# Tuning an antibody Fv against TusD

The target is the sulfurtransferase complex subunit TusD from Pseudomonadota.

Target sequence: MKYSIVINHSANQSDSPSTALAFAKELIHQKHQIYRVFLYQQAVELANEYQQLATDEEDISTQWRLFSEEHNLDVVVCIAAALRRGVVDKNEAERYTKNGNNCTEHFELAGLGQLIDAVVQSDRVISF

Starting Fv, numbered sequentially along each chain: VH: EVQLQQSGPELEKPGASVKISCMASGYDFTKYQMNWVKQSNGKSLEWIGNILPRDEYIRYNQKFKDKATLTVDKSSSTAYMQLKSLTSEDSAVYYCARIPLGKYLEDNNGYWGQGTSVTVSS VL: DIVMTQSPATLSVTPGDRVSLSCRASQSVGTRLHWYQQKSHESPRLLIKYATESVIPSRFSGSGSGSDFTLSINSVEPEDVGVYYCQNIKSDPLTFGSGTKLEIK

Predicted structure:
């Protein structure tokens, strides 16, 4: 089956990013396809490479980045939510004259059209 | 040092099957996708698919989904590709390869096997 | 499928020339593109990863992003003879271009 995953909460607010990762790993174990992972609202913070956790804290953002690269997943970050929260890629940093960029290179900033596309293309869409 | 050592040349009849091996050494075999690539007559390269040994998740190029079967043996760090129902169009050199996909993996370099020639007689 | 179009198909040059090889993607691949060199009777060798990152400091450099990419050779040497391929690594299938054959006149 073809799945897409929507994550709405940051790791600081809830276990949603961890639960979503466990679900995604089980989809792979069960030989399902992941069409898109969409980071919405506060979850866009998962893409922020400037976050620094204490050494004894679980870094779910790094785990998502590694997992996404291991499976070459299409991870999309809601651009409006990202910009509002200070998550920018190279293009948006240039567009808005920012001093740098902090969005995970493997993740793509894009609009809600990519979420709509995921709904149309997937057999299931699961929200966390 | 990373090495990918492929099995030797194959000569087969039409309709037969062949299984090509790729033995990996010098890295954690389970962490990196193993890709398979076809090269016909030294011309264009075609990506067949890949497999991640840790979870045995396979991605196929749709062109090859009914031709190739990808497997691994984690205990011997060996990847396999089986080609079935061989025709002359399957005559090619086949490569196994690690193809880097991002910077978060510990080793983000590319490595290629030496190639395995498959010849399908008419 | 993302189609990778390379031009020219063959490029004949004199040692010392500066040359540029073109690769165009049918859809944006961002910077997720590799360049390979394949010498006669050898496996492909990764030259440039992620469009611009040279694997070995050398006369080879990559440029471009999105859908238009260039491999540049600052001063061609006889050992550079071979075929050069670009590869989409953004999305499956991870398609290759048809190659540019580099020859010495």
């Amino acid at each position: 089956m073809k799945y897409s995953i929507v994550i709405n909460h940051s790791a600081n607010q809830s276990d949603s990013p961890s639960t979503a990762l466990a679900f995604a790993k089980e989809l792979i174990h069960q030989k399902h396809q992941i069409y898109r992972v969409f980071l919405y609202q506060q979850a866009v913070e998962l893409a922020n490479e400037y976050q620094q956790l204490a050494t004894d804290e679980e870094d779910i953002s790094t785990q998502w980045r590694l997992f996404s690269e291991e499976h070459n997943l299409d991870v999309v970050v809601c651009i409006a939510a990202a910009l509002r929260r200070g998550v920018v890629d190279k293009n948006e940093a240039e567009r808005y004259t920012k001093n740098g960029n902090n969005c995970t290179e493997h993740f793509e900033l894009a609009g809600l059209g990519q979420l709509i596309d995921a709904v149309v293309q997937s057999d299931r869409v699961i929200s966390f | 040092e990373v090495q990918l050592q492929q099995s030797g040349p194959e000569l087969e009849k039409p309709g037969a099957s062949v299984k090509i091996s790729c033995m990996a050494s010098g890295y954690d075999f389970t962490k990196y996708q193993m890709n398979w690539v076809k090269q016909s007559n030294g011309k264009s390269l075609e990506w067949i698919g890949n497999i991640l040994p840790r979870d045995e998740y396979i991605r196929y190029n749709q062109k090859f989904k009914d031709k190739a079967t990808l497997t691994v043996d984690k205990s011997s760090s060996t990847a396999y590709m089986q080609l079935k129902s061989l025709t002359s169009e399957d005559s090619a050199v086949y490569y196994c390869a690690r193809i880097p996909l991002g910077k978060y993996l510990e080793d983000n370099n590319g490595y290629w096997g030496q190639g395995t020639s498959v010849t399908v007689s008419s | 499928d993302i189609v990778m179009t390379q031009s020219p198909a063959t490029l004949s040059v004199t040692p010392g020339d500066r040359v540029s090889l073109s690769c165009r993607a049918s859809q944006s691949v961002g910077t997720r593109l590799h360049w390979y060199q394949q010498k006669s009777h050898e496996s492909p060798r990764l030259l440039i990863k992620y469009a611009t990152e040279s694997v070995i400091p050398s006369r080879f450099s990559g440029s471009g992003s999105g859908s238009d990419f260039t491999l540049s050779i600052n001063s061609v040497e006889p050992e550079d003879v071979g075929v050069y391929y670009c590869q989409n690594i953004k999305s499956d299938p991870l398609t290759f271009g048809s190659g540019t054959k580099l020859e010495i006149k």

All structures and binding effects here are computed rather than measured, so they may be mistaken.

1. Q: What do heavy L52G and R54E in CDR-H2 do alongside heavy Y104F in CDR-H3?
A: Computed binding goes down sharply, and the starting design remains the parent, the best design so far. In it, heavy Leu52 rests on target His71, heavy Arg54 forms a salt bridge with target Glu70, and heavy Tyr104 hydrogen-bonds to target Glu49. The mutant cannot be placed reliably, but lost packing, an acid facing an acid and a missing hydroxyl are all plausible costs.

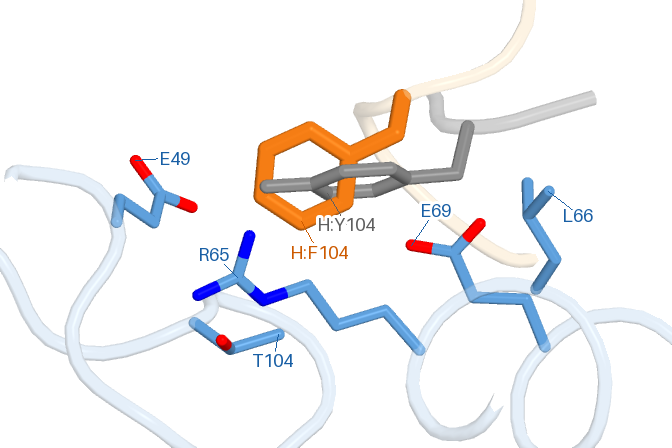
Heavy Y104F near target Glu49, Arg65, Leu66 and Glu69, with the old side chain gray, the new one orange and the target's residues blue. In every panel, a dashed line is a polar contact in that particular model; the discussion ignores those that don't recur across predictions.

2. Q: How about heavy R54F, Y104F and L105I?
A: This mutant scores far below the parent. Its binding position is uncertain, so the reason has to be inferred. Phenylalanine can reproduce neither heavy Arg54's salt bridge nor heavy Tyr104's side-chain hydrogen bond. Heavy Leu105 only grazes target Leu66, Glu69 and Glu70 in the parent, though its replacement may also contribute.

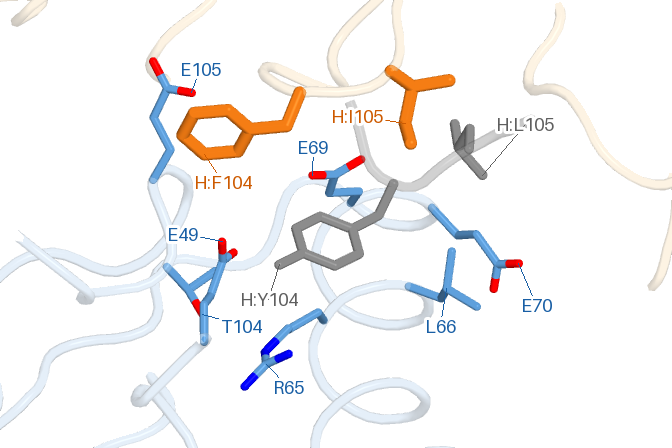
Heavy Y104F and L105I with target Glu49, Arg65, Leu66, Glu69 and Glu70.

3. Q: What happens with light G30L in CDR-L1?
A: The mutant is a better predicted binder and becomes the parent. Light Gly30 has no lasting contact with the target, whereas leucine lies against target Glu108. Even a charged glutamate has a short hydrocarbon stem, and covering it may supply the gain.

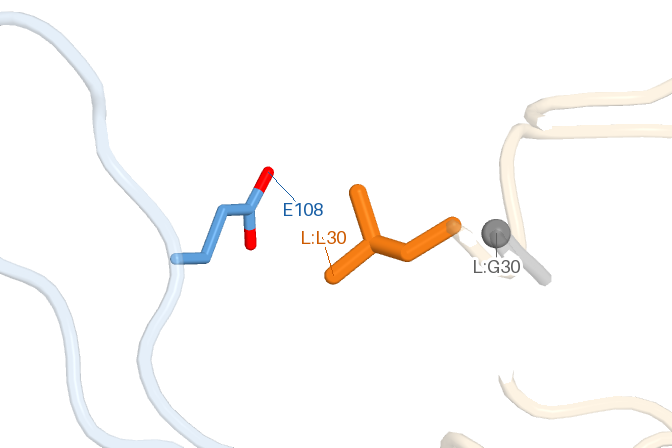
Light G30L beside target Glu108.

4. Q: What comes of heavy G102R and K103R in CDR-H3, plus light D92Y in CDR-L3?
A: Computed binding goes far down. In the parent, heavy Gly102 brushes target Glu69, heavy Lys103 makes a salt bridge to target Glu49 and a backbone hydrogen bond to Glu69, and light Asp92 has no steady partner. Arginines might seem suited to this acidic patch, but without a trustworthy model of the mutant complex, the drop is unexplained.

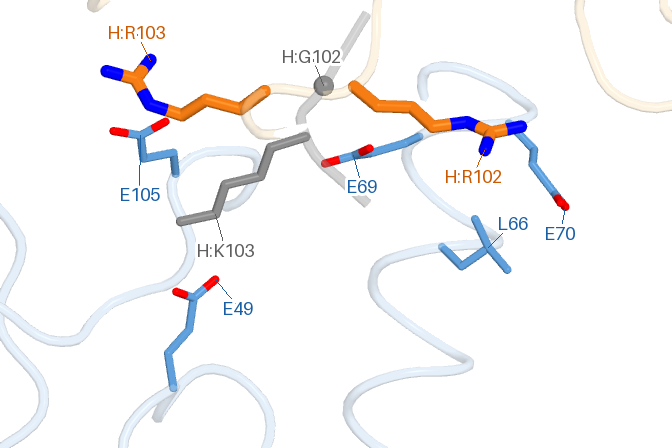
Heavy G102R and K103R among target Glu49, Glu69, Glu70 and Glu105.

5. Q: What does light D92Y do alone?
A: It gives a poorer predicted binder than the parent. The tyrosine only skims target His71 and Asn72. Elsewhere, heavy Tyr57 gains packing on target His71 and light Lys90 pairs with target Asp74, while heavy Leu105 comes off target Leu66. That lost hydrophobic contact may outweigh the additions.

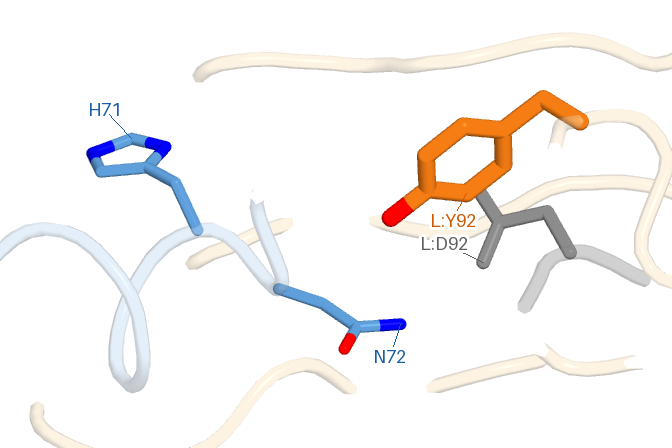
Light D92Y next to target His71 and Asn72.

6. Q: And heavy G102R with light I89V and D92Y?
A: The combination scores well below the parent, with no dependable bound arrangement. Light Ile89, in CDR-L3, hydrogen-bonds to target Asn72 through its backbone, which valine could in principle also do. The parent's contacts therefore point to no single cause.

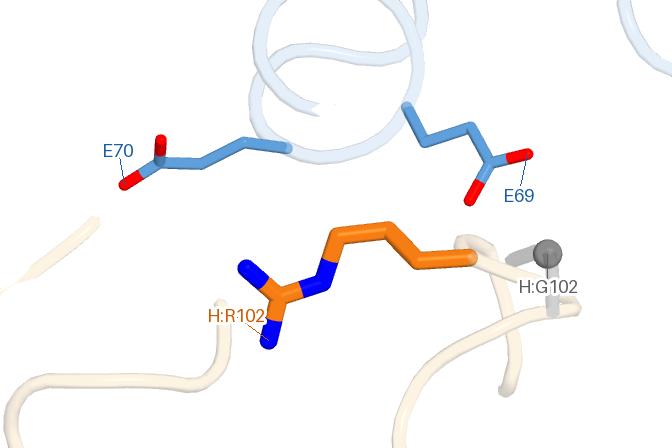
Heavy G102R near target Glu69 and Glu70.

7. Q: How do heavy R54H, G102Y and Y104R fare?
A: Computed binding goes down. Heavy His54 hardly reaches target Glu70, giving up the salt bridge. Heavy Tyr102 settles against target Glu69, but heavy Lys103 loses its backbone bond there. Heavy Arg104 pairs with target Glu49, yet sits close to the positive target Arg65 and lacks tyrosine's contacts with Leu66 and Glu69. This patch of mixed charge may suit arginine poorly.

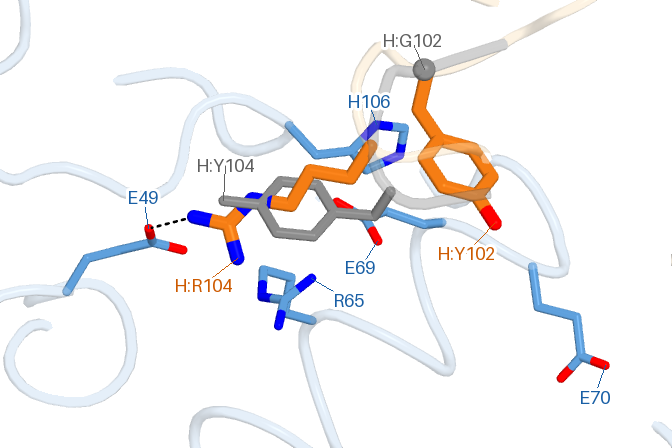
Heavy Y104R and G102Y with target Glu49, Arg65, Glu69 and Glu70.

8. Q: What is the effect of heavy L52V?
A: The mutant scores about level with the parent, so leucine stays. Valine leans on target Glu70 instead of His71, and heavy Tyr57 picks up packing on His71. Heavy Arg59 loses its bond to that histidine's backbone, heavy Leu105 leaves target Leu66, and heavy Asp55 nears the like-charged Glu70. These changes apparently balance out.

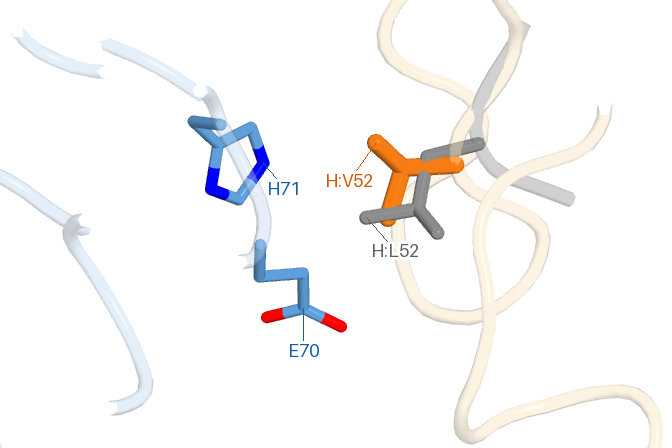
Heavy L52V beside target Glu70 and His71.

9. Q: What about heavy L52K and Y104H with light L30E?
A: This is a much poorer predicted binder, and its placement is unresolved. Both leucines pack against the target in the parent, and both become charged, with light Glu30 likely to repel target Glu108. Histidine may also be too small to span heavy Tyr104's contacts.

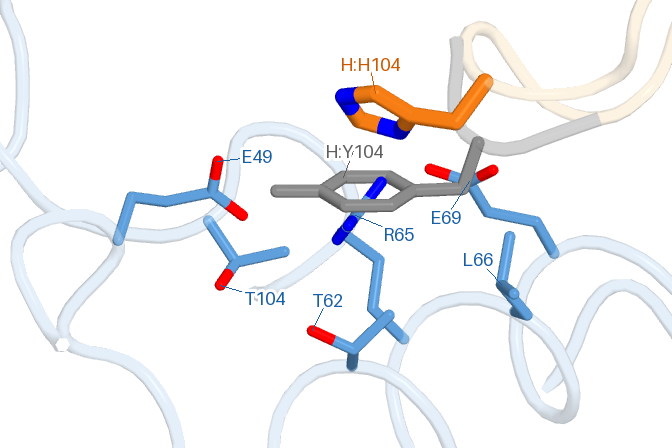
Heavy Y104H among target Glu49, Arg65, Leu66 and Glu69.

10. Q: What follows from heavy D55H and Y57W in CDR-H2, with light L94H in CDR-L3?
A: Computed binding falls steeply, and no convincing complex emerges. In the parent, heavy Asp55 touches target Ile28 and hydrogen-bonds to His71, while heavy Tyr57 covers target Ile28 and Lys31 and bonds to the backbone of His32. Bulkier rings may disturb that fit. Light Leu94 has only glancing contact with target Asn72, but its share cannot be separated.

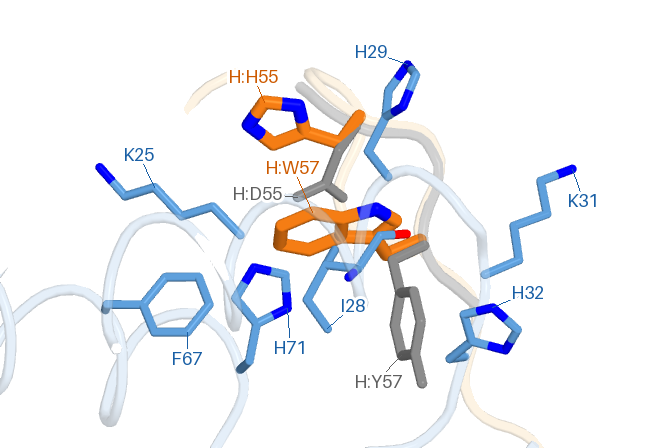
Heavy Y57W and D55H near target Ile28, Lys31, His32 and His71.

11. Q: Where do heavy D55S and G102P with light S91K land?
A: They score far below the parent. The Fv shifts, with heavy Ser55 bonding to target Glu70 in place of His71 and heavy Pro102 resting on target Glu69. Light position 91, previously unengaged, now pairs with target Asp74 but approaches the like-charged Arg36. Heavy Tyr57 and Arg59 both lose their hydrogen bonds to the target's backbone, which may cost more than the new contacts repay.

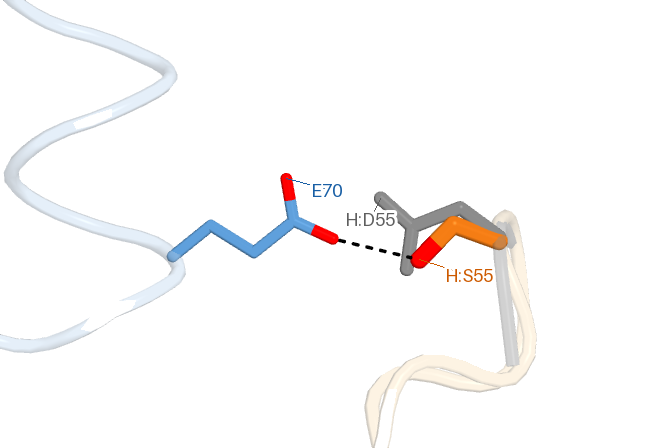
Heavy D55S beside target Glu70.

12. Q: How does the parent respond to heavy I99S and K103R with light D92Y?
A: Computed binding goes up, and all three mutations join light G30L in the new parent. The Fv repositions, and heavy Arg103 trades lysine's partners, target Glu49 and Glu69, for a salt bridge to Glu108 plus packing and a backbone bond with Glu105. Heavy Tyr104 leaves target Glu49, and light Leu30 reaches target Ala110. Heavy position 99, in CDR-H3, makes no steady contact before or after, and light Tyr92 remains marginal. Since D92Y alone lowers predicted binding, the heavy mutations probably drive or enable the gain.

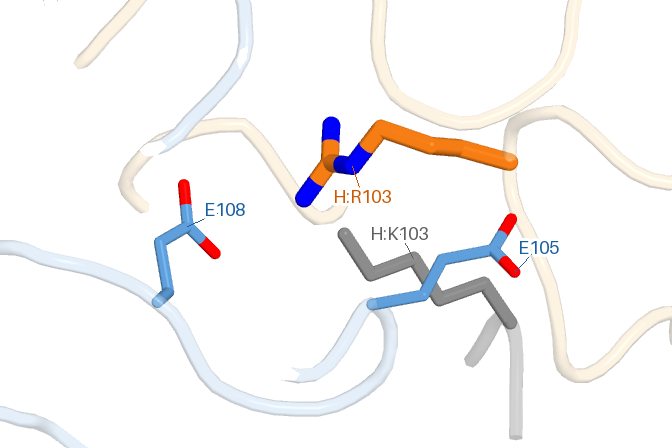
Heavy K103R with target Glu105 and Glu108.

13. Q: What if heavy S99I and L105F are combined with light L94F?
A: The result is a far poorer predicted binder, so the parent stands. Heavy Phe105 packs against target Leu66, Glu69 and Glu70, and light Phe94 against target Asn72, where the leucines had little or no contact. However, the Fv moves and regains some starting contacts, while heavy Arg103 and Tyr104 lose their backbone bonds to target Glu105. Heavy Ser99 may support the parent's arrangement indirectly, or the new rings may disrupt it.

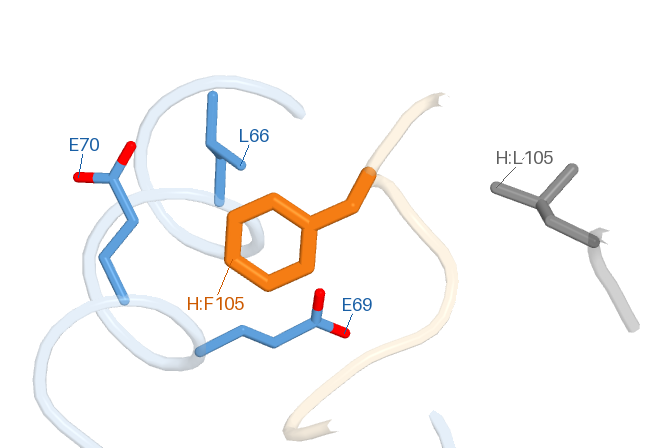
Heavy L105F near target Leu66, Glu69 and Glu70.

14. Q: What do heavy R54K and G102R do with light I89N?
A: This mutant scores above the parent, and its mutations are kept. Heavy Lys54 preserves the salt bridge to target Glu70 and adds packing. Heavy Arg102 lies against target Glu105 and His106, where glycine only brushed Glu105, and heavy Arg103 moves to target Glu69. Light position 89 still just grazes target Asn72. No mutation is isolated here, but G102R also appears in two low-scoring mutants, so its value may depend on the repositioned loop.

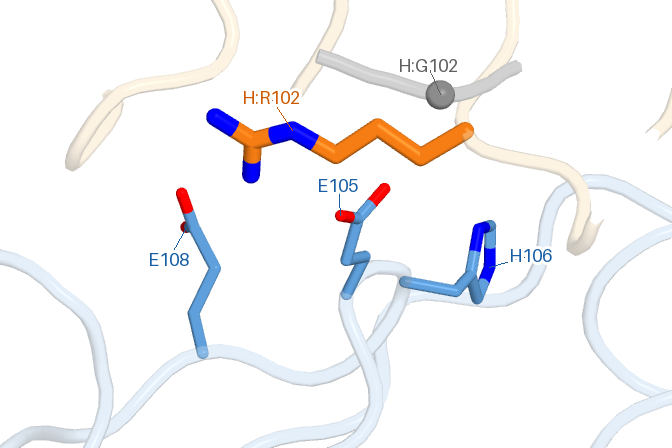
Heavy G102R with target Glu105, His106 and Glu108.

Mutant 14 is the best design overall and a far better predicted binder than the start, with a confidently modelled interface. It carries heavy R54K, I99S, G102R and K103R, and light G30L, I89N and D92Y.

Final Fv: VH: EVQLQQSGPELEKPGASVKISCMASGYDFTKYQMNWVKQSNGKSLEWIGNILPKDEYIRYNQKFKDKATLTVDKSSSTAYMQLKSLTSEDSAVYYCARSPLRRYLEDNNGYWGQGTSVTVSS VL: DIVMTQSPATLSVTPGDRVSLSCRASQSVLTRLHWYQQKSHESPRLLIKYATESVIPSRFSGSGSGSDFTLSINSVEPEDVGVYYCQNNKSYPLTFGSGTKLEIK

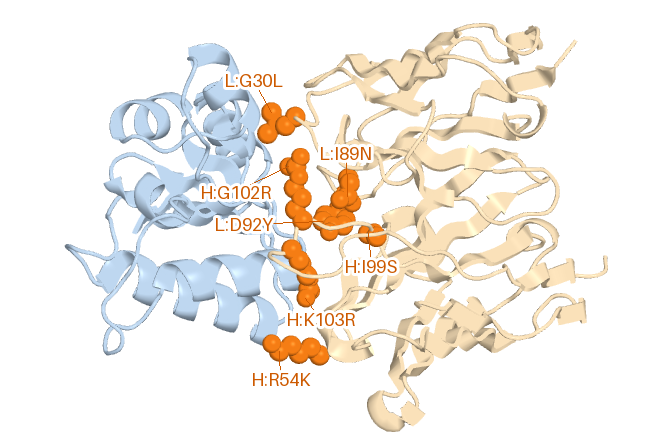
The whole final complex, with the target pale blue, the binder pale orange and side chains that differ from the start as orange spheres.

The predictions favor a binder centered on the target's stretch from Glu69 to Asp74. In CDR-H2, that means a positive side chain at heavy 54 for target Glu70, an aliphatic leucine or valine at heavy 52, and heavy Asp55 to bond with target His71. Heavy Tyr57 covers target Ile28 and Lys31 and, like heavy Gln33 and Arg59, hydrogen-bonds to the target's backbone.

In CDR-H3, they favor arginines at heavy 102 and 103 against target Glu105, His106 and Glu69, in the company of heavy Ser99, with heavy Tyr104 resting on target Arg65. Light Leu30, the only gain traced to a single mutation, supplies a hydrophobic side chain for target Glu108, Ala110 and Gln114. Light Thr31 and Arg32 add hydrogen bonds around target Glu108, Asn72 and His106, and light Lys90 pairs with target Asp74.

The predictions argue against acids facing target Glu70 or Glu108, replacing heavy Tyr104, and adding contacts at the expense of the bonds from heavy Tyr57 and Arg59 to the target's backbone. These cautions come from combined mutations, so each remains an inference.